# Reshaping a nanobody interface with an S-protein homolog

The target is an S-protein homolog from *Erythranthe guttata*.

Target sequence: MASEKRKCIITPKYTIYVANSLPSDSPQLRLHCASKDDDLGFHNLTTGQIFKWDFCNSYIQNTLFFCHLWWGSKDRAFVVFSSKHRNECFSHSCYWEADPEGILFDGVYPPQILVKYYDWKNASGI

Starting nanobody, numbered sequentially rather than by an antibody scheme: QVQLQESGGGLVQPGGSLRLSCAASGSTISTYTLGWYRQAPGKQRELVAAIGRHGSTMYADSVKGRFTISRDNAKNTVYLQMNSLKPEDTAVYYCTALLPLTLTMYWGQGTQVTVSS

Modelled complex:
Amino acid sequence: MASEKRKCIITPKYTIYVANSLPSDSPQLRLHCASKDDDLGFHNLTTGQIFKWDFCNSYIQNTLFFCHLWWGSKDRAFVVFSSKHRNECFSHSCYWEADPEGILFDGVYPPQILVKYYDWKNASGI
Amino acid sequence: QVQLQESGGGLVQPGGSLRLSCAASGSTISTYTLGWYRQAPGKQRELVAAIGRHGSTMYADSVKGRFTISRDNAKNTVYLQMNSLKPEDTAVYYCTALLPLTLTMYWGQGTQVTVSS
């Protein structure tokens, strides 16, 4: 559990997972996640580790979290949760996984069927 | 639209220091995630340092303890203090700004840092 102290009185609690499924002999996954109001900081993950947190969805439906992930010379910034698309997180869980082929998503935890949502970018000029 | 301009690069001997500056214009940077990347000839561009809007930082392992990223929101500027420079730090250094709500990343044109004896 990302936080056992958090209780959502009016709105559903959502849990976001960002997992490293990259090869253990490749660079560690580095990430930075934030919303308008919260900055969750920078983190390094080794293969198999998960960074997770929970939050209360806004009752005016305006919650947005994004993450920026780095893998060696590759990176990707993307939305990990939006109140507008909250229905994709079927169990109030949004699972994201970094994989060599890209960034994968499943709306349940533990994941059942991962779908690639984003490619890695090679903006650093390889 | 944010425009980024790096300065402070140059030629320095091993063990020396440089301070890179990156001035932003077109928008205030107070809500942006700011960073420095570098690219050596024939190598992939890599993240050197990043700083969040609340001051949290991250560094590449190769520069930890030697480089310090900082931001001055009043001057709309991000800095990279580079100490104990090594020949392997030779690269073009790029300033970046990521606008969280649009996920737009802005890049400067780069400044050359050369460390050689």

All structures and binding effects described here are computed predictions, and none has been measured.

## The CDR loops and the target's strands

The first mutant pairs S56F with T57M in CDR2. For binding to the target, these substitutions are predicted to be very harmful. In the starting nanobody, S56 rests against target F42, while T57 only grazes it. Both small hydroxyl side chains become larger and more hydrophobic, but the mutant has no reliable bound structure to show what goes amiss. The starting sequence remains the working design.

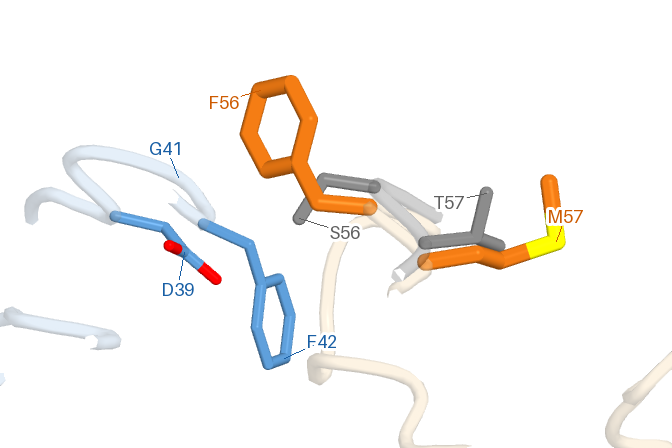
S56F and T57M near target D39, G41 and F42, with old side chains in gray, new ones in orange and target residues in blue. The close-ups each come from a single predicted structure, whose polar contacts are dashed; the description keeps to bonds found in a majority of the models.

Carrying T33I in CDR1 and M58K in CDR2, the binder forms a predicted interaction far weaker than that of the working design. Binder T33 normally meets target H32, and M58 lies against target R30 and F42. A lysine beside R30 could bring positive charges together, though this is only an inference, since the mutant cannot be placed with confidence and T33I may also contribute.

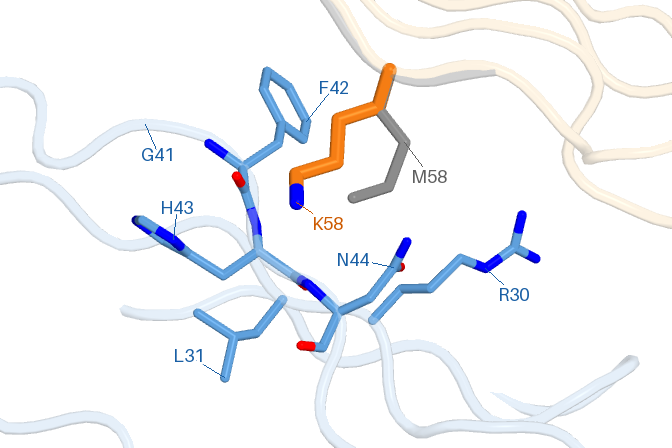
M58K, laid onto the earlier design's pose, near target R30, F42 and N44.

The binder bearing P100M and L103W in CDR3 is expected to stick far worse than the working design. Beforehand, P100 touches target F66, and L103 nestles against target F66, A77 and F78. Afterward, no convincing complex emerges. Tryptophan may be too bulky for the space that leucine occupies, but its effect cannot be separated from that of the methionine.

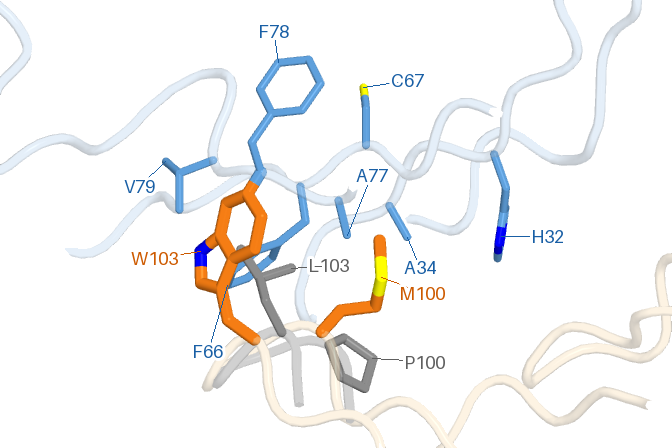
P100M and L103W near target F66, A77 and F78.

The next changes are S56D in CDR2 and L103K in CDR3. The computed outcome is a steep decline in binding, with no dependable bound arrangement. Each puts a charge where a neutral side chain meets a target aromatic ring, F42 for binder position 56, and F66 and F78 for position 103. Stripping water from charged groups is costly, which plausibly accounts for the loss.

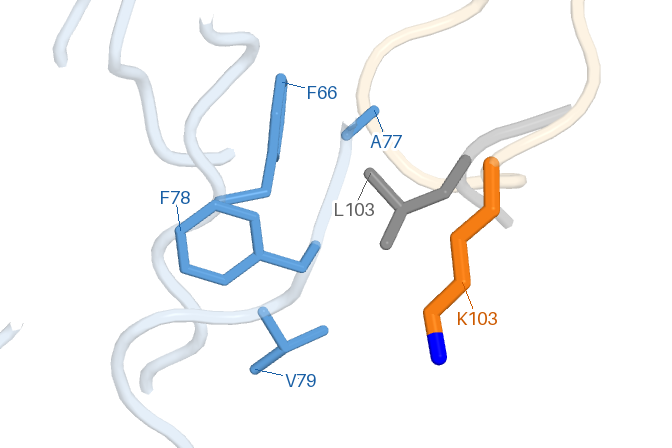
L103K beside target F66, A77, F78 and V79.

Engineered into the working design, T57P in CDR2 and L98Y in CDR3 greatly loosen predicted binding. Binder T57 hardly reaches target F42, whereas L98 sits against target H68 and A77. Proline might distort the backbone, and tyrosine might crowd the leucine's site, but the mutant's placement is too uncertain to tell. The working design is still the starting sequence.

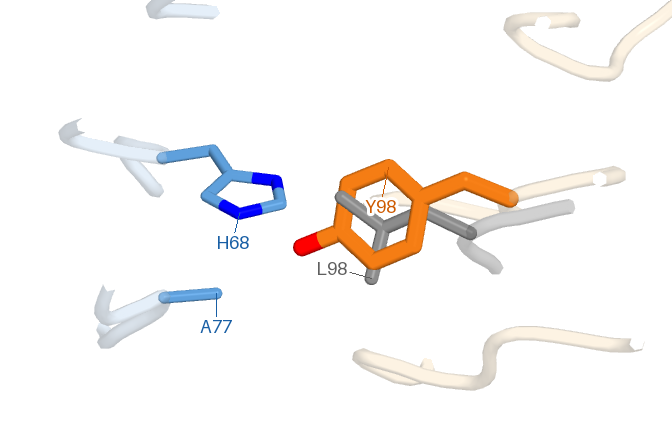
L98Y beside target H68 and A77.

## Around target D39 and H68

For binding to the target, the CDR2 pair G52S and T57M is predicted to be beneficial. Binder G52, lacking a side chain, only skims target H32, D39 and F42. Serine adds a small hydroxyl that hydrogen-bonds to target D39, whose carboxylate is a good acceptor. Binder M57 stays as marginal to target F42 as threonine, and R53 loses its hydrogen bond to the backbone of target S35. The serine bond is the likelier source of the gain, although it is not tested alone. Both substitutions enter the working design.

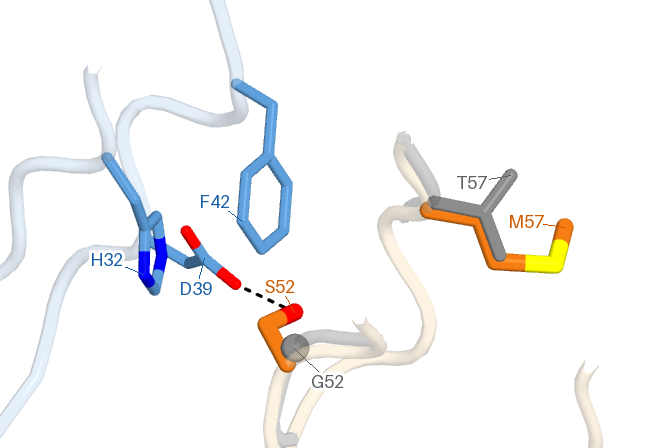
G52S and T57M near target H32, D39 and F42.

With L98N and L103G in CDR3, the modelled interaction is much weaker than that of the new working design. The leucines cover target H68 and the target patch of F66, A77 and F78, respectively. Asparagine is polar and glycine has no side chain to offer, so lost hydrophobic contact is a reasonable explanation, though no trustworthy structure confirms it.

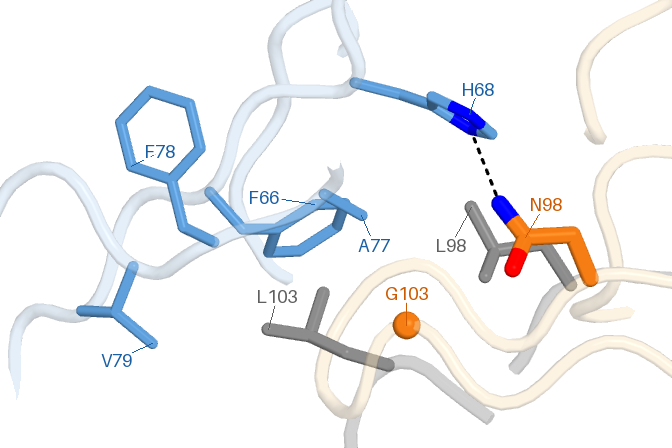
L98N and L103G near target F66, H68, A77 and F78.

The mutant bearing S52V in CDR2 and P100Y in CDR3 is predicted to hold the target far less well than the working design. Valine cannot make serine's hydrogen bond to target D39, and tyrosine brings a large, hydroxyl-tipped ring where proline meets target F66. With the binding geometry unresolved, either could be responsible.

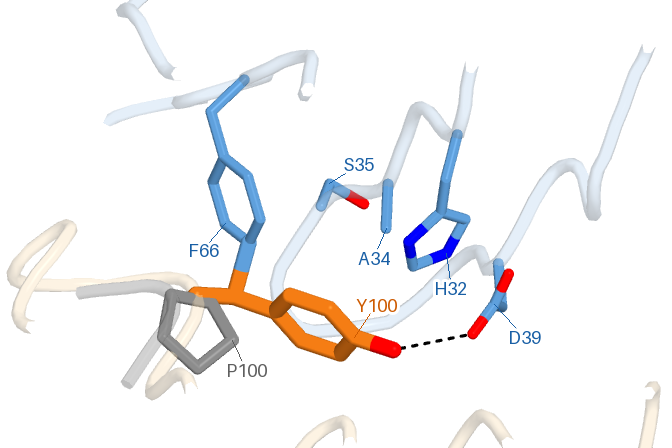
P100Y near target H32, A34, D39 and F66.

CDR2 next receives S52T and S56D, and the outcome is a decline in predicted binding. Threonine retains a hydroxyl, yet here it leans on target H32 and F42 without hydrogen-bonding to D39. Binder D56 trades serine's contact with target F42 for a position close to target D39, where the negative charges probably repel. Binder L98 also slips away from target H68.

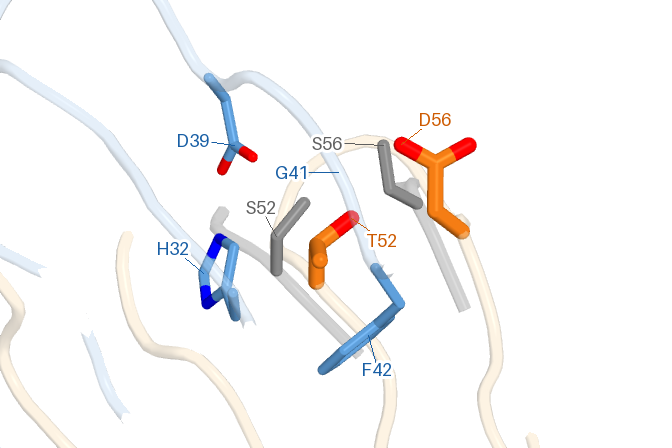
S52T and S56D near target H32, D39, G41 and F42.

Introduced into the working design, S52A and H54Y in CDR2 loosen modelled binding. Alanine touches target F42 but has no hydroxyl for target D39. Binder H54 rests on that same aspartate, whereas its tyrosine replacement scarcely reaches it. Framework R45 gains contact with target S124, apparently too little to offset the poorer engagement of D39.

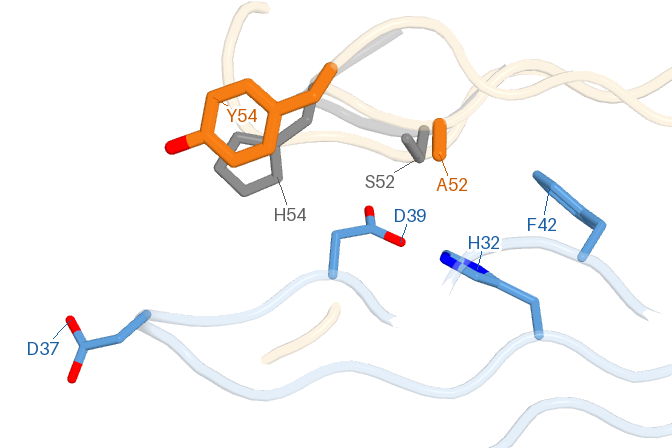
S52A and H54Y near target H32, D37, D39 and F42.

Combining M57I in CDR2 with L98S in CDR3 is harmful to predicted binding. Binder position 57 only brushes target F42 either way, but serine at 98 gives up leucine's contact with target H68 and finds no steady partner. Binder S56 also loses target F42, while R45 and L101 pick up target S124 and K36, respectively. The result suggests that leucine's nonpolar bulk is useful at 98, and the working design stays unchanged.

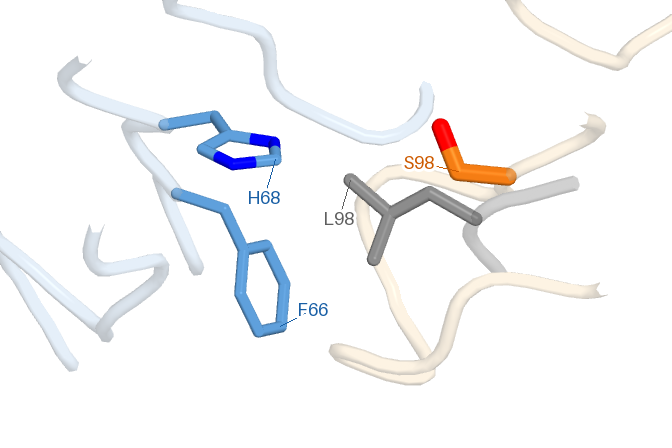
L98S beside target F66 and H68.

Carrying S52Y and R53Y in CDR2, the binder has a far weaker computed interaction than the working design. The original residues make hydrogen bonds, S52 to target D39 and R53 to the backbone of target K36. Adjacent tyrosines may be hard to accommodate, especially in the small serine's place, but no credible complex is available to check.

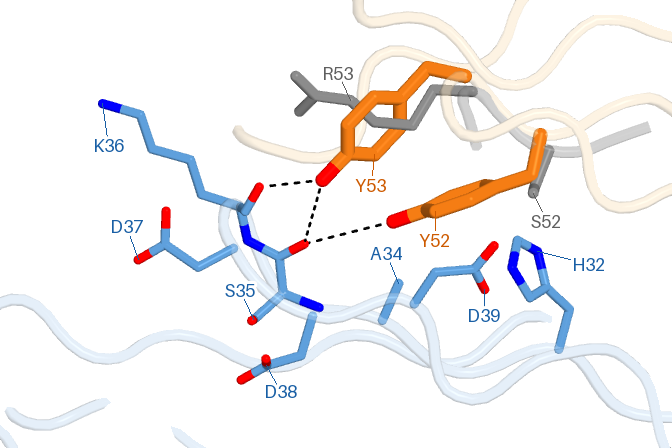
S52Y and R53Y near target H32, S35, K36 and D39.

## The surfaces around target F42 and F66

The binder bearing S56F in CDR2 and P100I in CDR3 is expected to stick better than the working design. Where serine touches only target F42, the phenylalanine ring spreads across target D39, G41 and F42. Isoleucine keeps proline's contact with target F66. Binder R53 also regains its hydrogen bond to the backbone of target S35, and L101 meets target K36. Broader packing plausibly explains the gain, and both substitutions are carried forward.

The working design now includes S56F and T57M, the pair that fares so poorly in the first mutant. Their effect evidently depends on the surrounding binder sequence, which here contains S52 and I100.

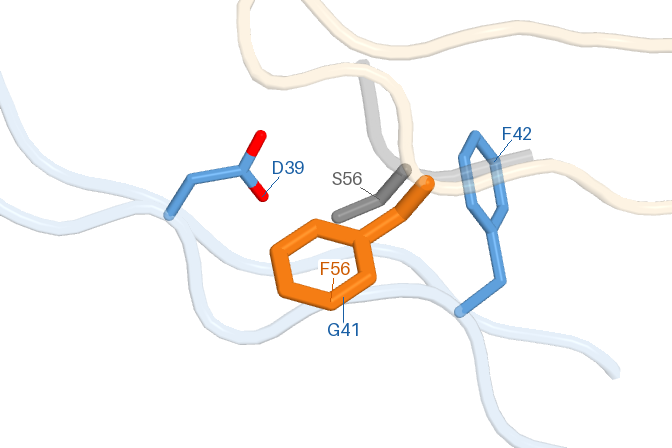
S56F beside target D39, G41 and F42.

The changes F56M and M58Q are then made in CDR2. The outcome is a large drop in predicted binding. Methionine at 56 reaches the same target residues as phenylalanine. Glutamine at 58 keeps target F42 and adds a hydrogen bond to target N44, but loses target R30 and W70. A new polar bond may not repay that lost packing, and a flexible chain at 56 may be a poor substitute for a flat ring.

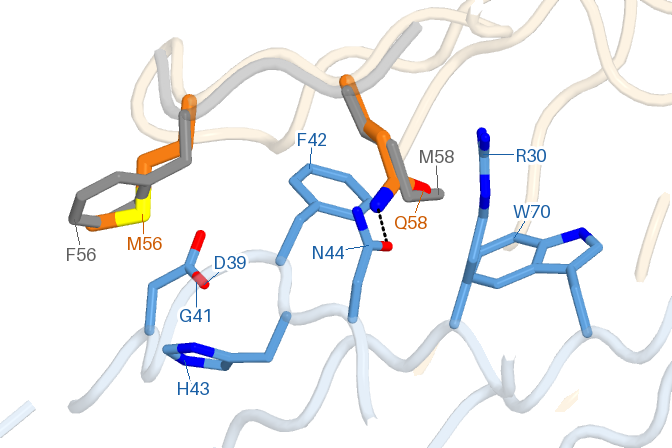
F56M and M58Q near target R30, D39, F42, N44 and W70.

Built into the working design, R53S in CDR2 and I100F in CDR3 greatly tighten predicted binding. Isoleucine contacts only target F66, whereas phenylalanine lies across target H32, A34, F66, C67 and H68, a ring-rich surface well suited to an aromatic partner. Serine at 53 merely grazes target D39, surrendering arginine's hydrogen bonds to the backbone of target S35 and K36. Binder L101 loses K36 too. The contacts point to F100 as the likely driver, although no mutant isolates it. Both substitutions join the working design.

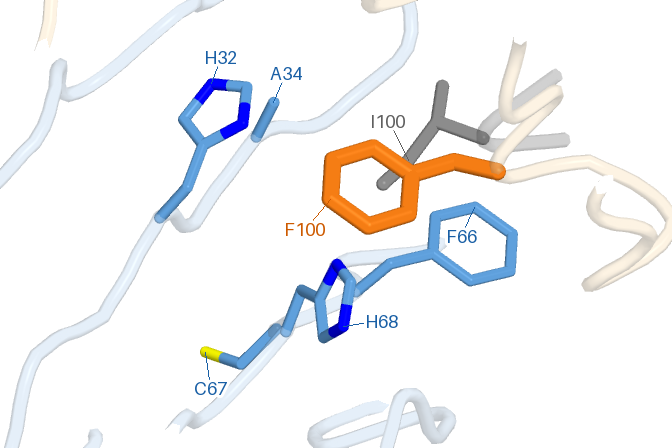
I100F among target H32, A34, F66, C67 and H68.

For modelled binding, I51L together with F56G in CDR2 is detrimental. Binder position 51 remains at the fringe of target F42 with either side chain. Glycine at 56 removes the ring that covers target D39, G41 and F42, leaving only a faint touch on F42. That lost coverage is the more obvious explanation, and neither substitution is kept.

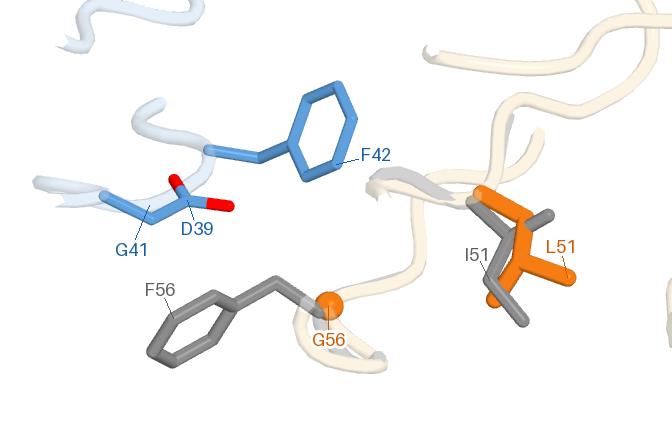
I51L and F56G near target D39, G41 and F42.

With S52T in CDR2 and L103V in CDR3, the binder forms a predicted interaction much weaker than that of the working design. This time threonine preserves the hydrogen bond to target D39 and sits against target H32, D39 and F42. The shorter valine retains target A77 and F78 but no longer reaches F66. Binder L98 gains contact with target F66, while F100 loses target C67 and H68. Shortening residue 103 may unsettle the neighboring CDR3 packing, though threonine's extra methyl could also play a part.

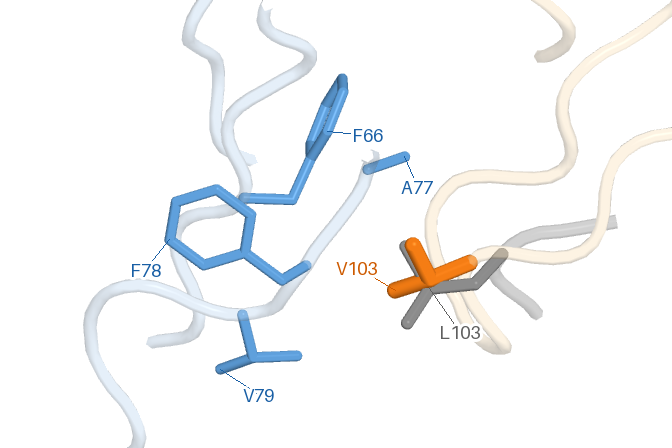
L103V beside target F66, A77, F78 and V79.

## The whole interface

The best design overall carries G52S, R53S, S56F, T57M and P100F relative to the start. Its interface is modelled with confidence, and its predicted binding is far better than that of the starting nanobody.

Final sequence: QVQLQESGGGLVQPGGSLRLSCAASGSTISTYTLGWYRQAPGKQRELVAAISSHGFMMYADSVKGRFTISRDNAKNTVYLQMNSLKPEDTAVYYCTALLFLTLTMYWGQGTQVTVSS

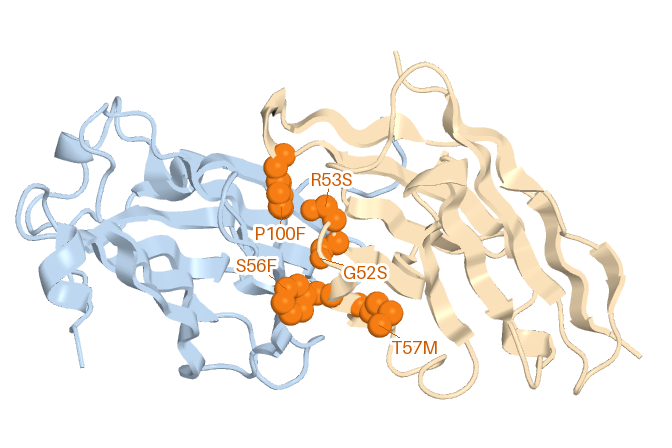
The final complex, with the target in pale blue, the binder in pale orange and side chains that differ from the start as orange spheres.

The predictions favor a binder that covers the target's exposed strands with well-fitted hydrophobic side chains. In CDR3, that means phenylalanine at 100 over the target surface around H32, F66 and H68, leucine at 98 against target H68, and leucine at 103 on target F66, A77 and F78. In CDR2, it means phenylalanine at 56 and methionine at 58 around target F42, with the methionine also reaching target R30 and W70.

Beside this packing, the favored design hydrogen-bonds to target D39 through a small serine at 52 and histidine at 54. Binder position 57 makes little contact, and arginine at 53 is dispensable, at least alongside F100. Unchanged binder residues complete the interface: T33, L47 and A50 rest on target H32, W70 and F42, respectively, while framework Y37, Q44 and R45 hydrogen-bond to target W70, S73 and the backbone of S124.

Because the substitutions come in pairs, preferences at single positions remain inferences, and size alone is a poor guide: tyrosine and methionine at 100 appear only in losing mutants. Within those limits, the predictions favor keeping serine at 52 and leucine at 98 and 103, and avoiding an acidic side chain near target D39, glycine at 56, and charged or polar replacements for binder M58.